# Covering a strand-built face: a minibinder and its target, question by question

What surface does the binder cover? It is a mostly nonpolar face built largely from β-strands, with aromatic rings, a few polar groups and some charge around it. It belongs to the putative pyridoxamine 5'-phosphate oxidase domain protein from Enterococcus, and the binder is a 78-residue helical minibinder. No laboratory binding measurements stand behind this document: the structures and the effects are all computed.

Target sequence: MDKDIEALLKRADTFTLTTIDSRGFPHVIAVSKPLERSGFHYFKFYINMDGKTAENIKKNRAGSLFCVDSAKHESLALKGYFFLEEIEGYEALTAKLNDFQQQLEYHHPVLAVFETLSVKHYKDNQTEIIDG

Starting binder sequence: SEKEKFALIALLAAVAAFTMDDPKMLNAMFDLLAKLQNGGDVQEILAALKKIVEDNPSSFSEAIQELVKDYEDFMKSQ

Predicted starting complex, target first:
């Protein structure tokens, strides 16, 4: 089970970040792989401070992550909290950016740090809940 | 456009996440996502999503139905 989750996290090219806007509605973005993660407990994503996602995080840290292997009908939905972290050691971090991320030219790049509270893992038409 | 495709990926993934406890709906979302990721037409996939949500009103919260409608309106304004 844990090996399957690690394999999915490694395979997924795109992660979906969901944050809560001031009206309580979800705001969703698709981002590349996290620049850093620790298993399924902790993720750092490269985002734009000037965007709606960062605005939402400043007001309400609650959020979720989602990644999927649609061909295998396997997915991972994580609930937890975001916080924003300023980039220190920018040269080392920018060396980790893929070609797409380098082309984004964000005005104020930051890290959205996600701390996982719970995980739903869908595989073989079954959902398993894992508290984190 | 690529912006439209990325926004639709995010929408499908959001809807999928909300249907994690409903395998029929979740698998339907996965099929649409796979089509989109394999170069499927954005407008056809959006229409299919809209139909699934409209045909299954008890399976989708009002917030999800509003999100789909907002994306549809965004696409029409392009």
């Amino acid at each position: 089970m844990d090996k399957d989750i690690e394999a999915l996290l490694k395979r997924a090219d795109t992660f979906t970040l969901t944050t809560i806007d001031s009206r309580g509605f979800p705001h969703v973005i698709a981002v590349s792989k996290p620049l850093e993660r620790s298993g399924f407990h902790y993720f750092k994503f490269y985002i734009n401070m000037d965007g709606k996602t960062a605005e939402n995080i400043k007001k309400n840290r609650a959020g979720s992550l989602f990644c999927v292997d649609s061909a295998k009908h396997e997915s991972l939905a994580l609930k937890g909290y975001f916080f924003l972290e300023e980039i220190e050691g920018y040269e080392a971090l920018t060396a980790k950016l893929n070609d797409f991320q380098q082309q984004l030219e964000y005005h104020h790049p930051v890290l959205a740090v996600f701390e996982t509270l719970s995980v739903k893992h869908y595989k073989d038409n079954q959902t398993e809940i894992i508290d984190g | 456009s690529e912006k439209e495709k990325f926004a639709l990926i995010a929408l499908l993934a959001a809807v999928a996440a909300f249907t994690m406890d409903d395998p029929k709906m979740l698998n339907a979302m996965f099929d649409l996502l796979a089509k989109l990721q394999n170069g499927g037409d954005v407008q056809e996939i959006l229409a299919a999503l809209k139909k699934i949500v409209e045909d299954n009103p008890s399976s989708f919260s009002e917030a999800i139905q509003e999100l789909v409608k907002d994306y549809e309106d965004f696409m029409k304004s392009q």

How does the starting binder sit there? In the model, binder helix 1 lays F6, A13, A14, A16 and A17 over target residues T16, V28, A30 and F66. Binder helix 2 covers the area around target H73 and Y122, where N27 hydrogen-bonds and L26 and F30 make nonpolar contact. In the loop between these helices, binder D21 forms a salt bridge with target K120.

How are the candidates compared? Each one is judged against the baseline, the best design so far. A candidate that beats the baseline replaces it; otherwise its mutations are dropped.

## 1. What do F30→M and A34→G do together in helix 2?

F30 lies against target V68, S70, H73, S75 and Y122, while A34 only grazes S70. The pair is predicted to boost binding, so this candidate becomes the baseline. M30 keeps all of F30's contacts and adds E74, and G34 still grazes S70. N27 loses its hydrogen bond to H73. A flexible, nonpolar methionine probably suits this mixed patch, but the two mutations are not separated here.

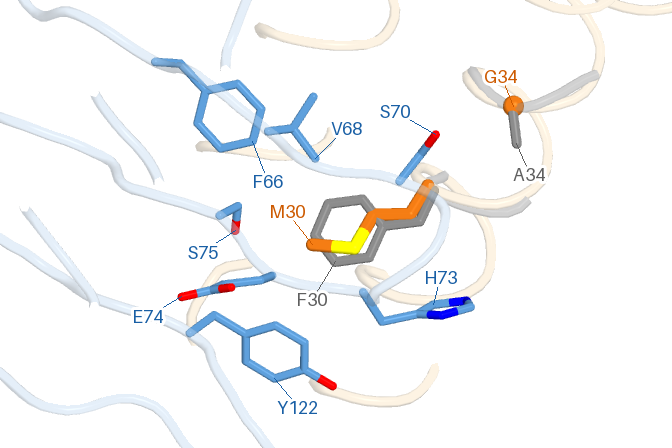
Close-up of F30→M, with the old side chain in gray, the new one in orange and target residues F66, V68, S70, H73, E74, S75 and Y122 in blue. Only one of the repeated predictions is pictured each time, with dashes for its possible hydrogen bonds; the text counts only contacts that most of the models share.

## 2. Does A14→G matter in the middle of helix 1?

A14 rests its small methyl group on target V28. Removing that methyl is expected to enhance affinity, and the glycine is carried forward. G14 has only a faint contact with V28, while neighbouring A10 now reaches A30. The smaller residue may relieve crowding and let the helix settle a little differently, though the contacts alone do not prove it.

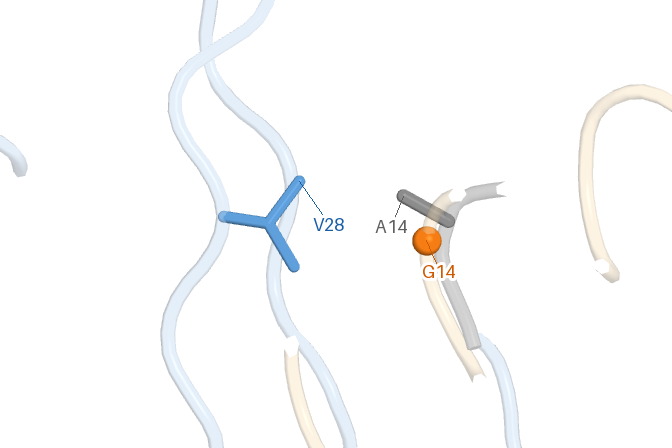
Close-up of A14→G beside target V28.

## 3. Would a branched side chain serve at position 30, through M30→I?

M30, in helix 2, touches V68, S70, H73, E74, S75 and Y122 on the target. The swap is predicted to leave binding about where it was, and the baseline keeps M30. I30 holds V68, S70, H73 and Y122 but gives up E74 and S75, while A10 gains contact with V28. Both side chains are nonpolar and of similar size, which may be why the change costs so little.

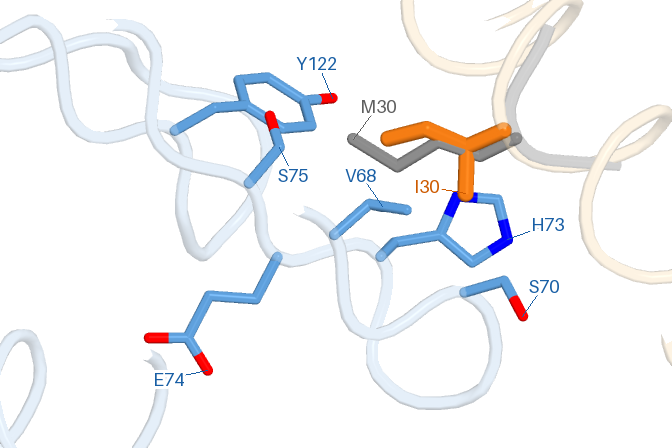
Close-up of M30→I with target V68, S70, H73, E74, S75 and Y122.

## 4. Can P23→I improve the start of helix 2?

P23 sits against the ring of target Y122. Its replacement is expected to hurt, so the baseline stands. I23 still touches Y122, E2 gains F100, and N27 regains a hydrogen bond to H73. Against that, the backbone of M20 loses its hydrogen bond to target T127. That loss may contribute, perhaps along with the loss of proline's rigidity near the loop, but the contacts give no clear verdict.

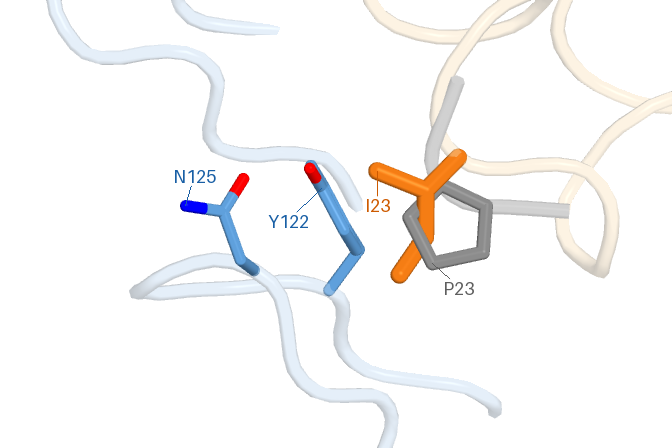
Close-up of P23→I with target Y122 and N125.

## 5. What follows from F6→M in helix 1 plus D31→W in helix 2?

F6 covers target T14, A30 and V31, and D31 hydrogen-bonds to H73. Together the mutations are predicted to diminish binding greatly, and neither is kept. The model gives no trustworthy placement for this candidate, so its new contacts cannot be read. Tryptophan is bulky and cannot replace aspartate's charge, which makes it a plausible source of trouble, but this pair cannot say which mutation is responsible.

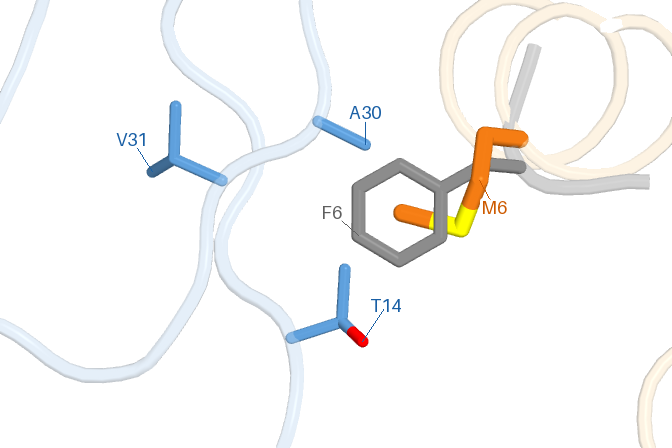
Close-up of F6→M with target T14, A30 and V31.

## 6. How does the interface take N27→M with E66→G?

N27, in helix 2, touches H73 and Y122 and hydrogen-bonds to Y122 and N125. E66, in helix 4, forms a salt bridge with target R23 and lies on F25. The double change is expected to reduce affinity severely, and the baseline is unchanged. Again the predicted placement is too uncertain to interpret. Methionine lacks asparagine's hydrogen-bonding amide and glycine has no charge, so either loss, or both, could matter.

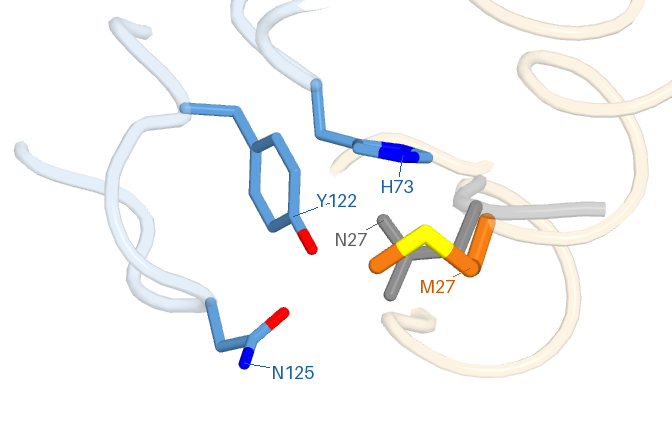
Close-up of N27→M with target H73, Y122 and N125.

## 7. Is there room for a long charged residue, with A10→K?

A10, in helix 1, is a small contact on target I29 and A30. Lysine here is predicted to diminish binding by a wide margin, so A10 stays. No reliable arrangement emerges from the model. The likely reason is that a long, positively charged chain fits poorly where a small nonpolar one lay against nonpolar residues.

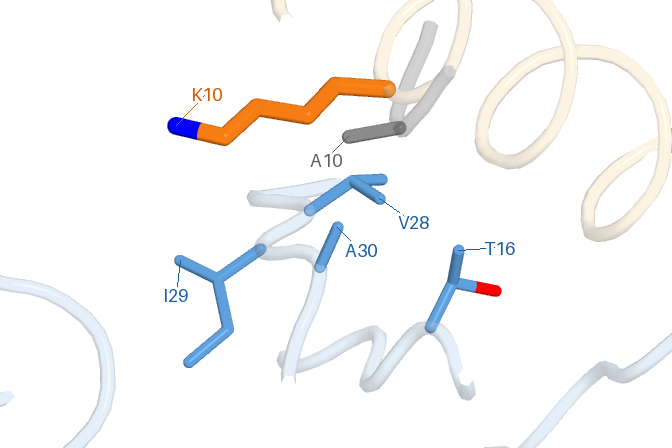
Close-up of A10→K with target T16, V28, I29 and A30.

## 8. How much does the hydrogen bond at position 37 count, if Q37→S removes it?

Q37, in helix 2, hydrogen-bonds to target S70. Shortening it to serine is expected neither to help nor to hurt noticeably, and the baseline keeps Q37. S37 has no lasting contact with the target. Elsewhere E2 meets F100, I9 meets A30 and A10 meets V28, which may offset the lost bond.

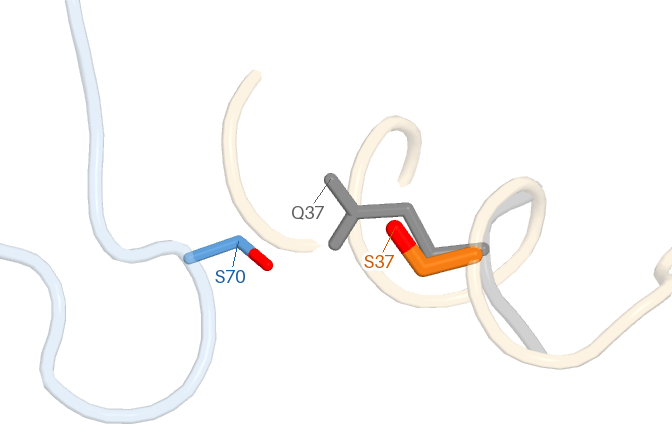
Close-up of Q37→S with target S70.

## 9. What do L26→M, E66→A and L67→K do as a trio?

L26, in helix 2, touches target Y122. In helix 4, E66 pairs with R23 and lies on F25, while L67 covers P26 and V28. This candidate is expected to reduce affinity, and the baseline remains. M26 gains F66 alongside Y122, but A66 loses its target contacts and K67 only brushes P26. F6 and A10 also lose A30. The lost salt bridge and the charge placed on a nonpolar patch are both plausible causes, and the trio does not separate them.

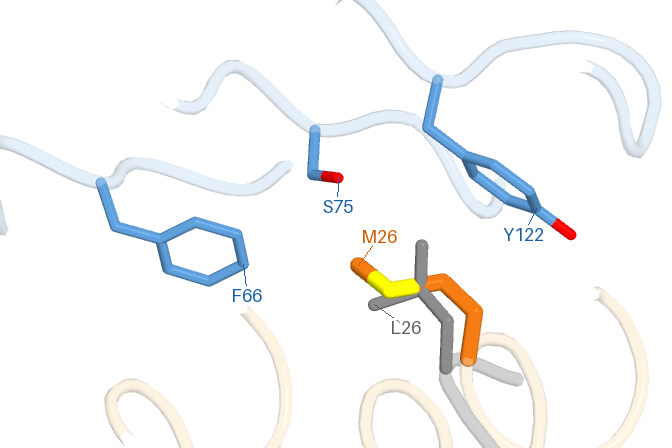
Close-up of L26→M with target F66, S75 and Y122.

## 10. What does F6→M do on its own?

F6, in helix 1, covers target T14, A30 and V31. Tested alone, the mutation is expected to help, and M6 joins the baseline. It keeps all three contacts and adds the aromatic ring of F100, which E2 now touches too. I9 also gains A30, and A10 gains V28. A flexible nonpolar chain seems able to follow this surface well.

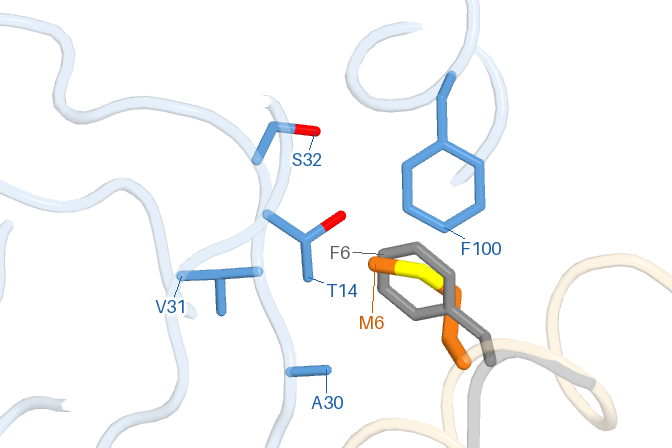
Close-up of F6→M with target T14, A30, V31, S32 and F100.

## 11. Can a smaller polar residue replace N27, as in N27→T?

N27 lies on target H73 and hydrogen-bonds to Y122 and N125. Threonine is predicted to diminish binding strongly, so asparagine stays. T27 still touches H73, but both hydrogen bonds are gone, and P23 loses Y122. Threonine is polar but lacks the amide, and that probably explains much of the loss.

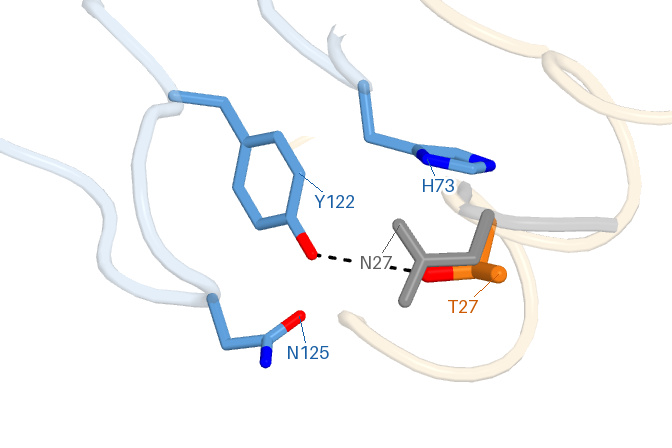
Close-up of N27→T with target H73, Y122 and N125.

## 12. Could L67→Q satisfy the target at helix 4?

L67 lays a nonpolar side chain over target P26 and V28. The polar replacement is expected to hurt badly, and the baseline does not move. Q67 does find a hydrogen bond to the backbone of P26 and still touches that residue, but its V28 contact goes. A63 gains F25, while E2 loses F100 and M6 loses T14 and A30. One new hydrogen bond apparently does not repay the lost nonpolar cover.

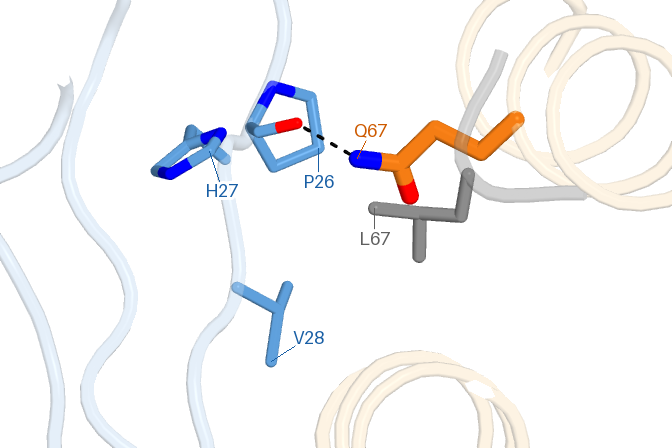
Close-up of L67→Q with target P26, H27 and V28.

## 13. What happens when A17→E, M30→I and A63→H arrive together?

A17, in helix 1, touches target F66. M30, in helix 2, covers V68, S70, H73, S75 and Y122. A63, in helix 4, touches P26. The combination is predicted to boost binding, and all three mutations enter the baseline. E17 stays on F66 and adds hydrogen bonds to T18 and S64, I30 keeps V68, S70, H73 and Y122, and H63 spans F25 and P26. The added polar and aromatic contacts may help, though the credit cannot be divided.

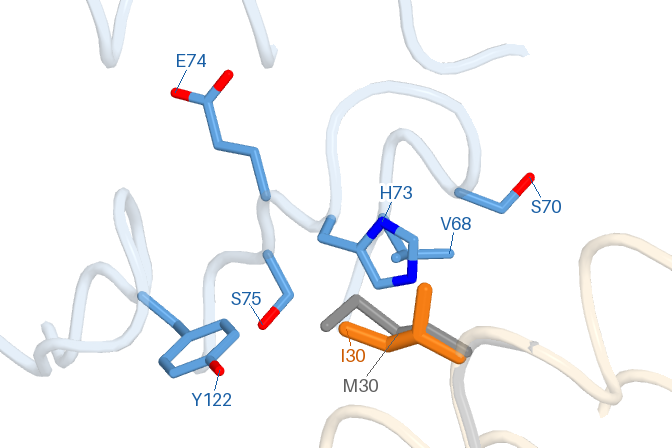
Close-up of M30→I with target V68, S70, H73, E74, S75 and Y122.

## 14. Does L67→V, a slightly smaller nonpolar choice, work?

L67 covers target P26 and V28. Despite the modest change, affinity is expected to fall sharply, and leucine is retained. V67 touches the same two residues, and M20 even gains Y122, so the listed contacts do not explain the result. Valine is smaller and may fill the space less well.

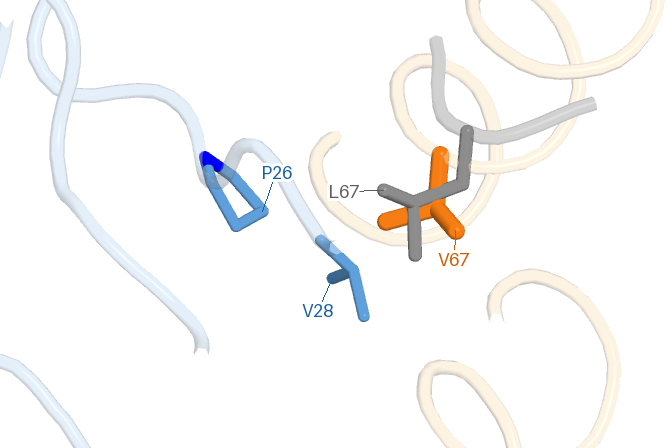
Close-up of L67→V with target P26 and V28.

## 15. How do K3→M and L26→M fare as a pair?

K3, in helix 1, only grazes target F100 and L104, while L26, in helix 2, touches Y122. The pair is predicted to diminish binding by a large margin, so the baseline holds. M3 has no lasting target contact. M26 adds F66 to Y122, and M20 gains H121 and Y122. Meanwhile E2 loses F100, and M6 loses T14 and V31. The weakened helix 1 contacts may matter, but neither mutation can be singled out.

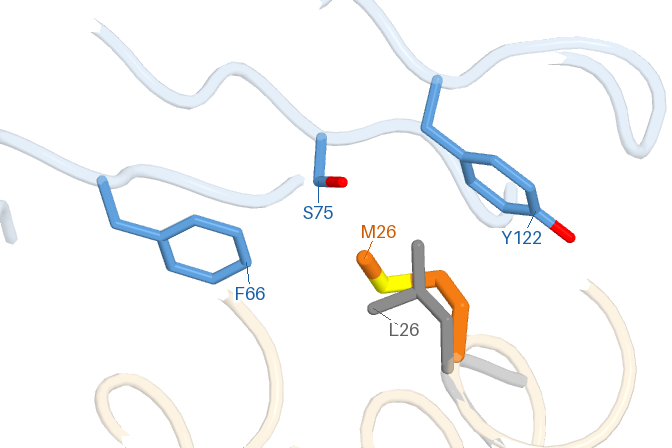
Close-up of L26→M with target F66, S75 and Y122.

## 16. What comes of F18→L with L36→V?

F18, near the end of helix 1, touches target P26, and L36, in helix 2, has no steady target contact. This candidate is expected to enhance affinity, and it becomes the baseline. L18 now only skims P26, and V36 remains without contact. M20's backbone loses its bond to T127, P23 loses Y122, and N27 loses H73. The contacts therefore do not explain the gain; a change within the binder itself is possible.

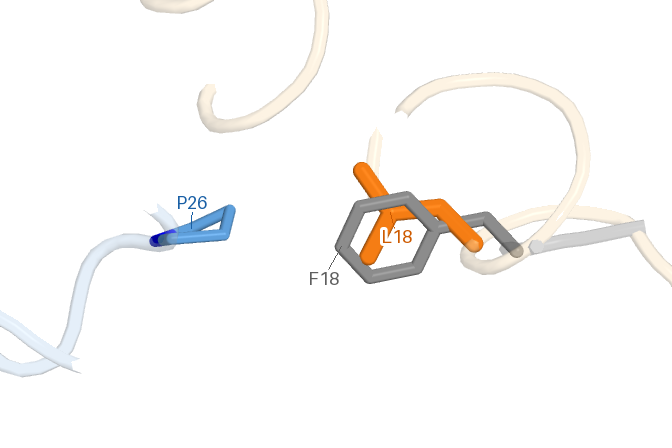
Close-up of F18→L with target P26.

## 17. Does reaching further help, with D70→E?

D70, in helix 4, only skims target P26 and H27. The longer acid is predicted to make no real difference, so D70 stays. E70 does hydrogen-bond to H27, but this new contact seems to add little overall.

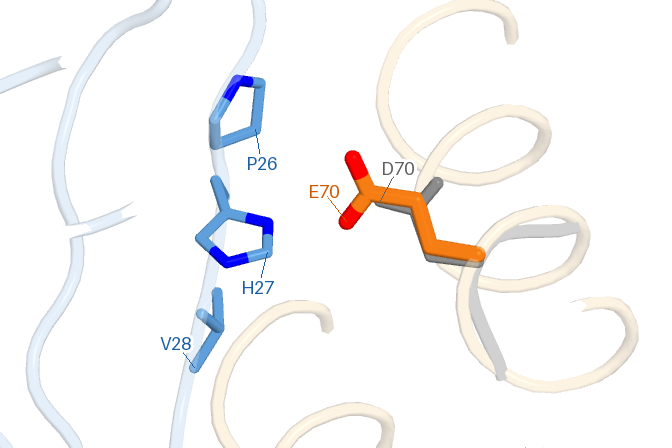
Close-up of D70→E with target P26, H27 and V28.

## 18. Is I9→V tolerated in helix 1?

I9 touches target T14 and A30. Trimming it to valine is expected to leave affinity essentially level, and the baseline keeps I9. V9 holds A30 but lets go of T14. Since both residues are nonpolar and branched, a small effect is unsurprising.

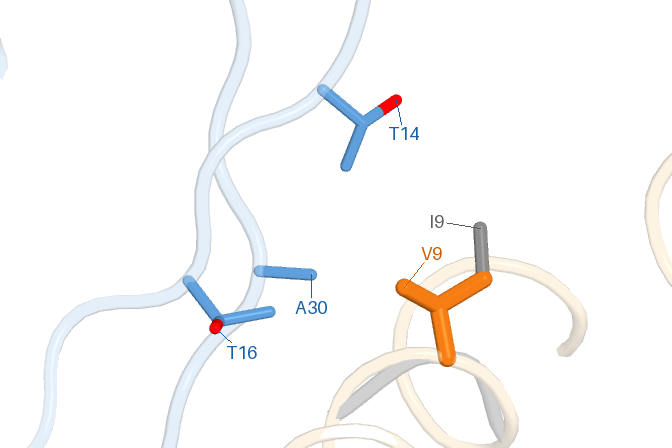
Close-up of I9→V with target T14, T16 and A30.

## Which design comes out best?

The best design is the baseline set by F18→L with L36→V. It also carries F6→M, A14→G, A17→E, F30→I, A34→G and A63→H, and it is predicted to bind far better than the starting design.

Final binder sequence: SEKEKMALIALLAGVAELTMDDPKMLNAMIDLLGKVQNGGDVQEILAALKKIVEDNPSSFSEHIQELVKDYEDFMKSQ

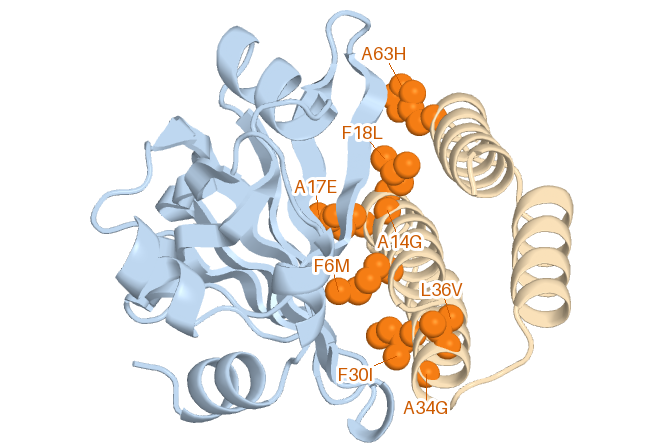
The whole final complex, with the target in pale blue, the binder in pale orange and the side chains that differ from the start as orange spheres.

## What does this target want from a binder?

The predictions favor nonpolar cover over the strands, with a few well-placed polar groups around it. At position 6, a flexible methionine facing T14, A30, V31 and F100 is favored over phenylalanine. Position 10 should stay small, since lysine is heavily penalized, and position 14 favors glycine. Position 9 accepts isoleucine or valine.

Position 27 calls for asparagine. Threonine alone costs a great deal, and methionine also fails, though in company with another change. Position 30 suits a medium-sized nonpolar chain against V68, H73 and Y122, with methionine and isoleucine nearly equal. Position 67 wants leucine over P26 and V28: glutamine and valine both fare far worse, and lysine appears only in a losing trio.

Other lessons are less certain. Keeping E66 opposite R23 looks prudent, but both of its replacements came with other mutations. The same doubt covers D31 near H73 and L26 near Y122. E17 and H63 belong to a favored combination whose credit is shared. Proline is preferred to isoleucine at position 23, while the contacts of Q37 and D70 seem open to change.

Above all, the predictions advise against putting charge or extra polarity into the nonpolar patches, and against assuming that a new hydrogen bond will pay for lost nonpolar cover.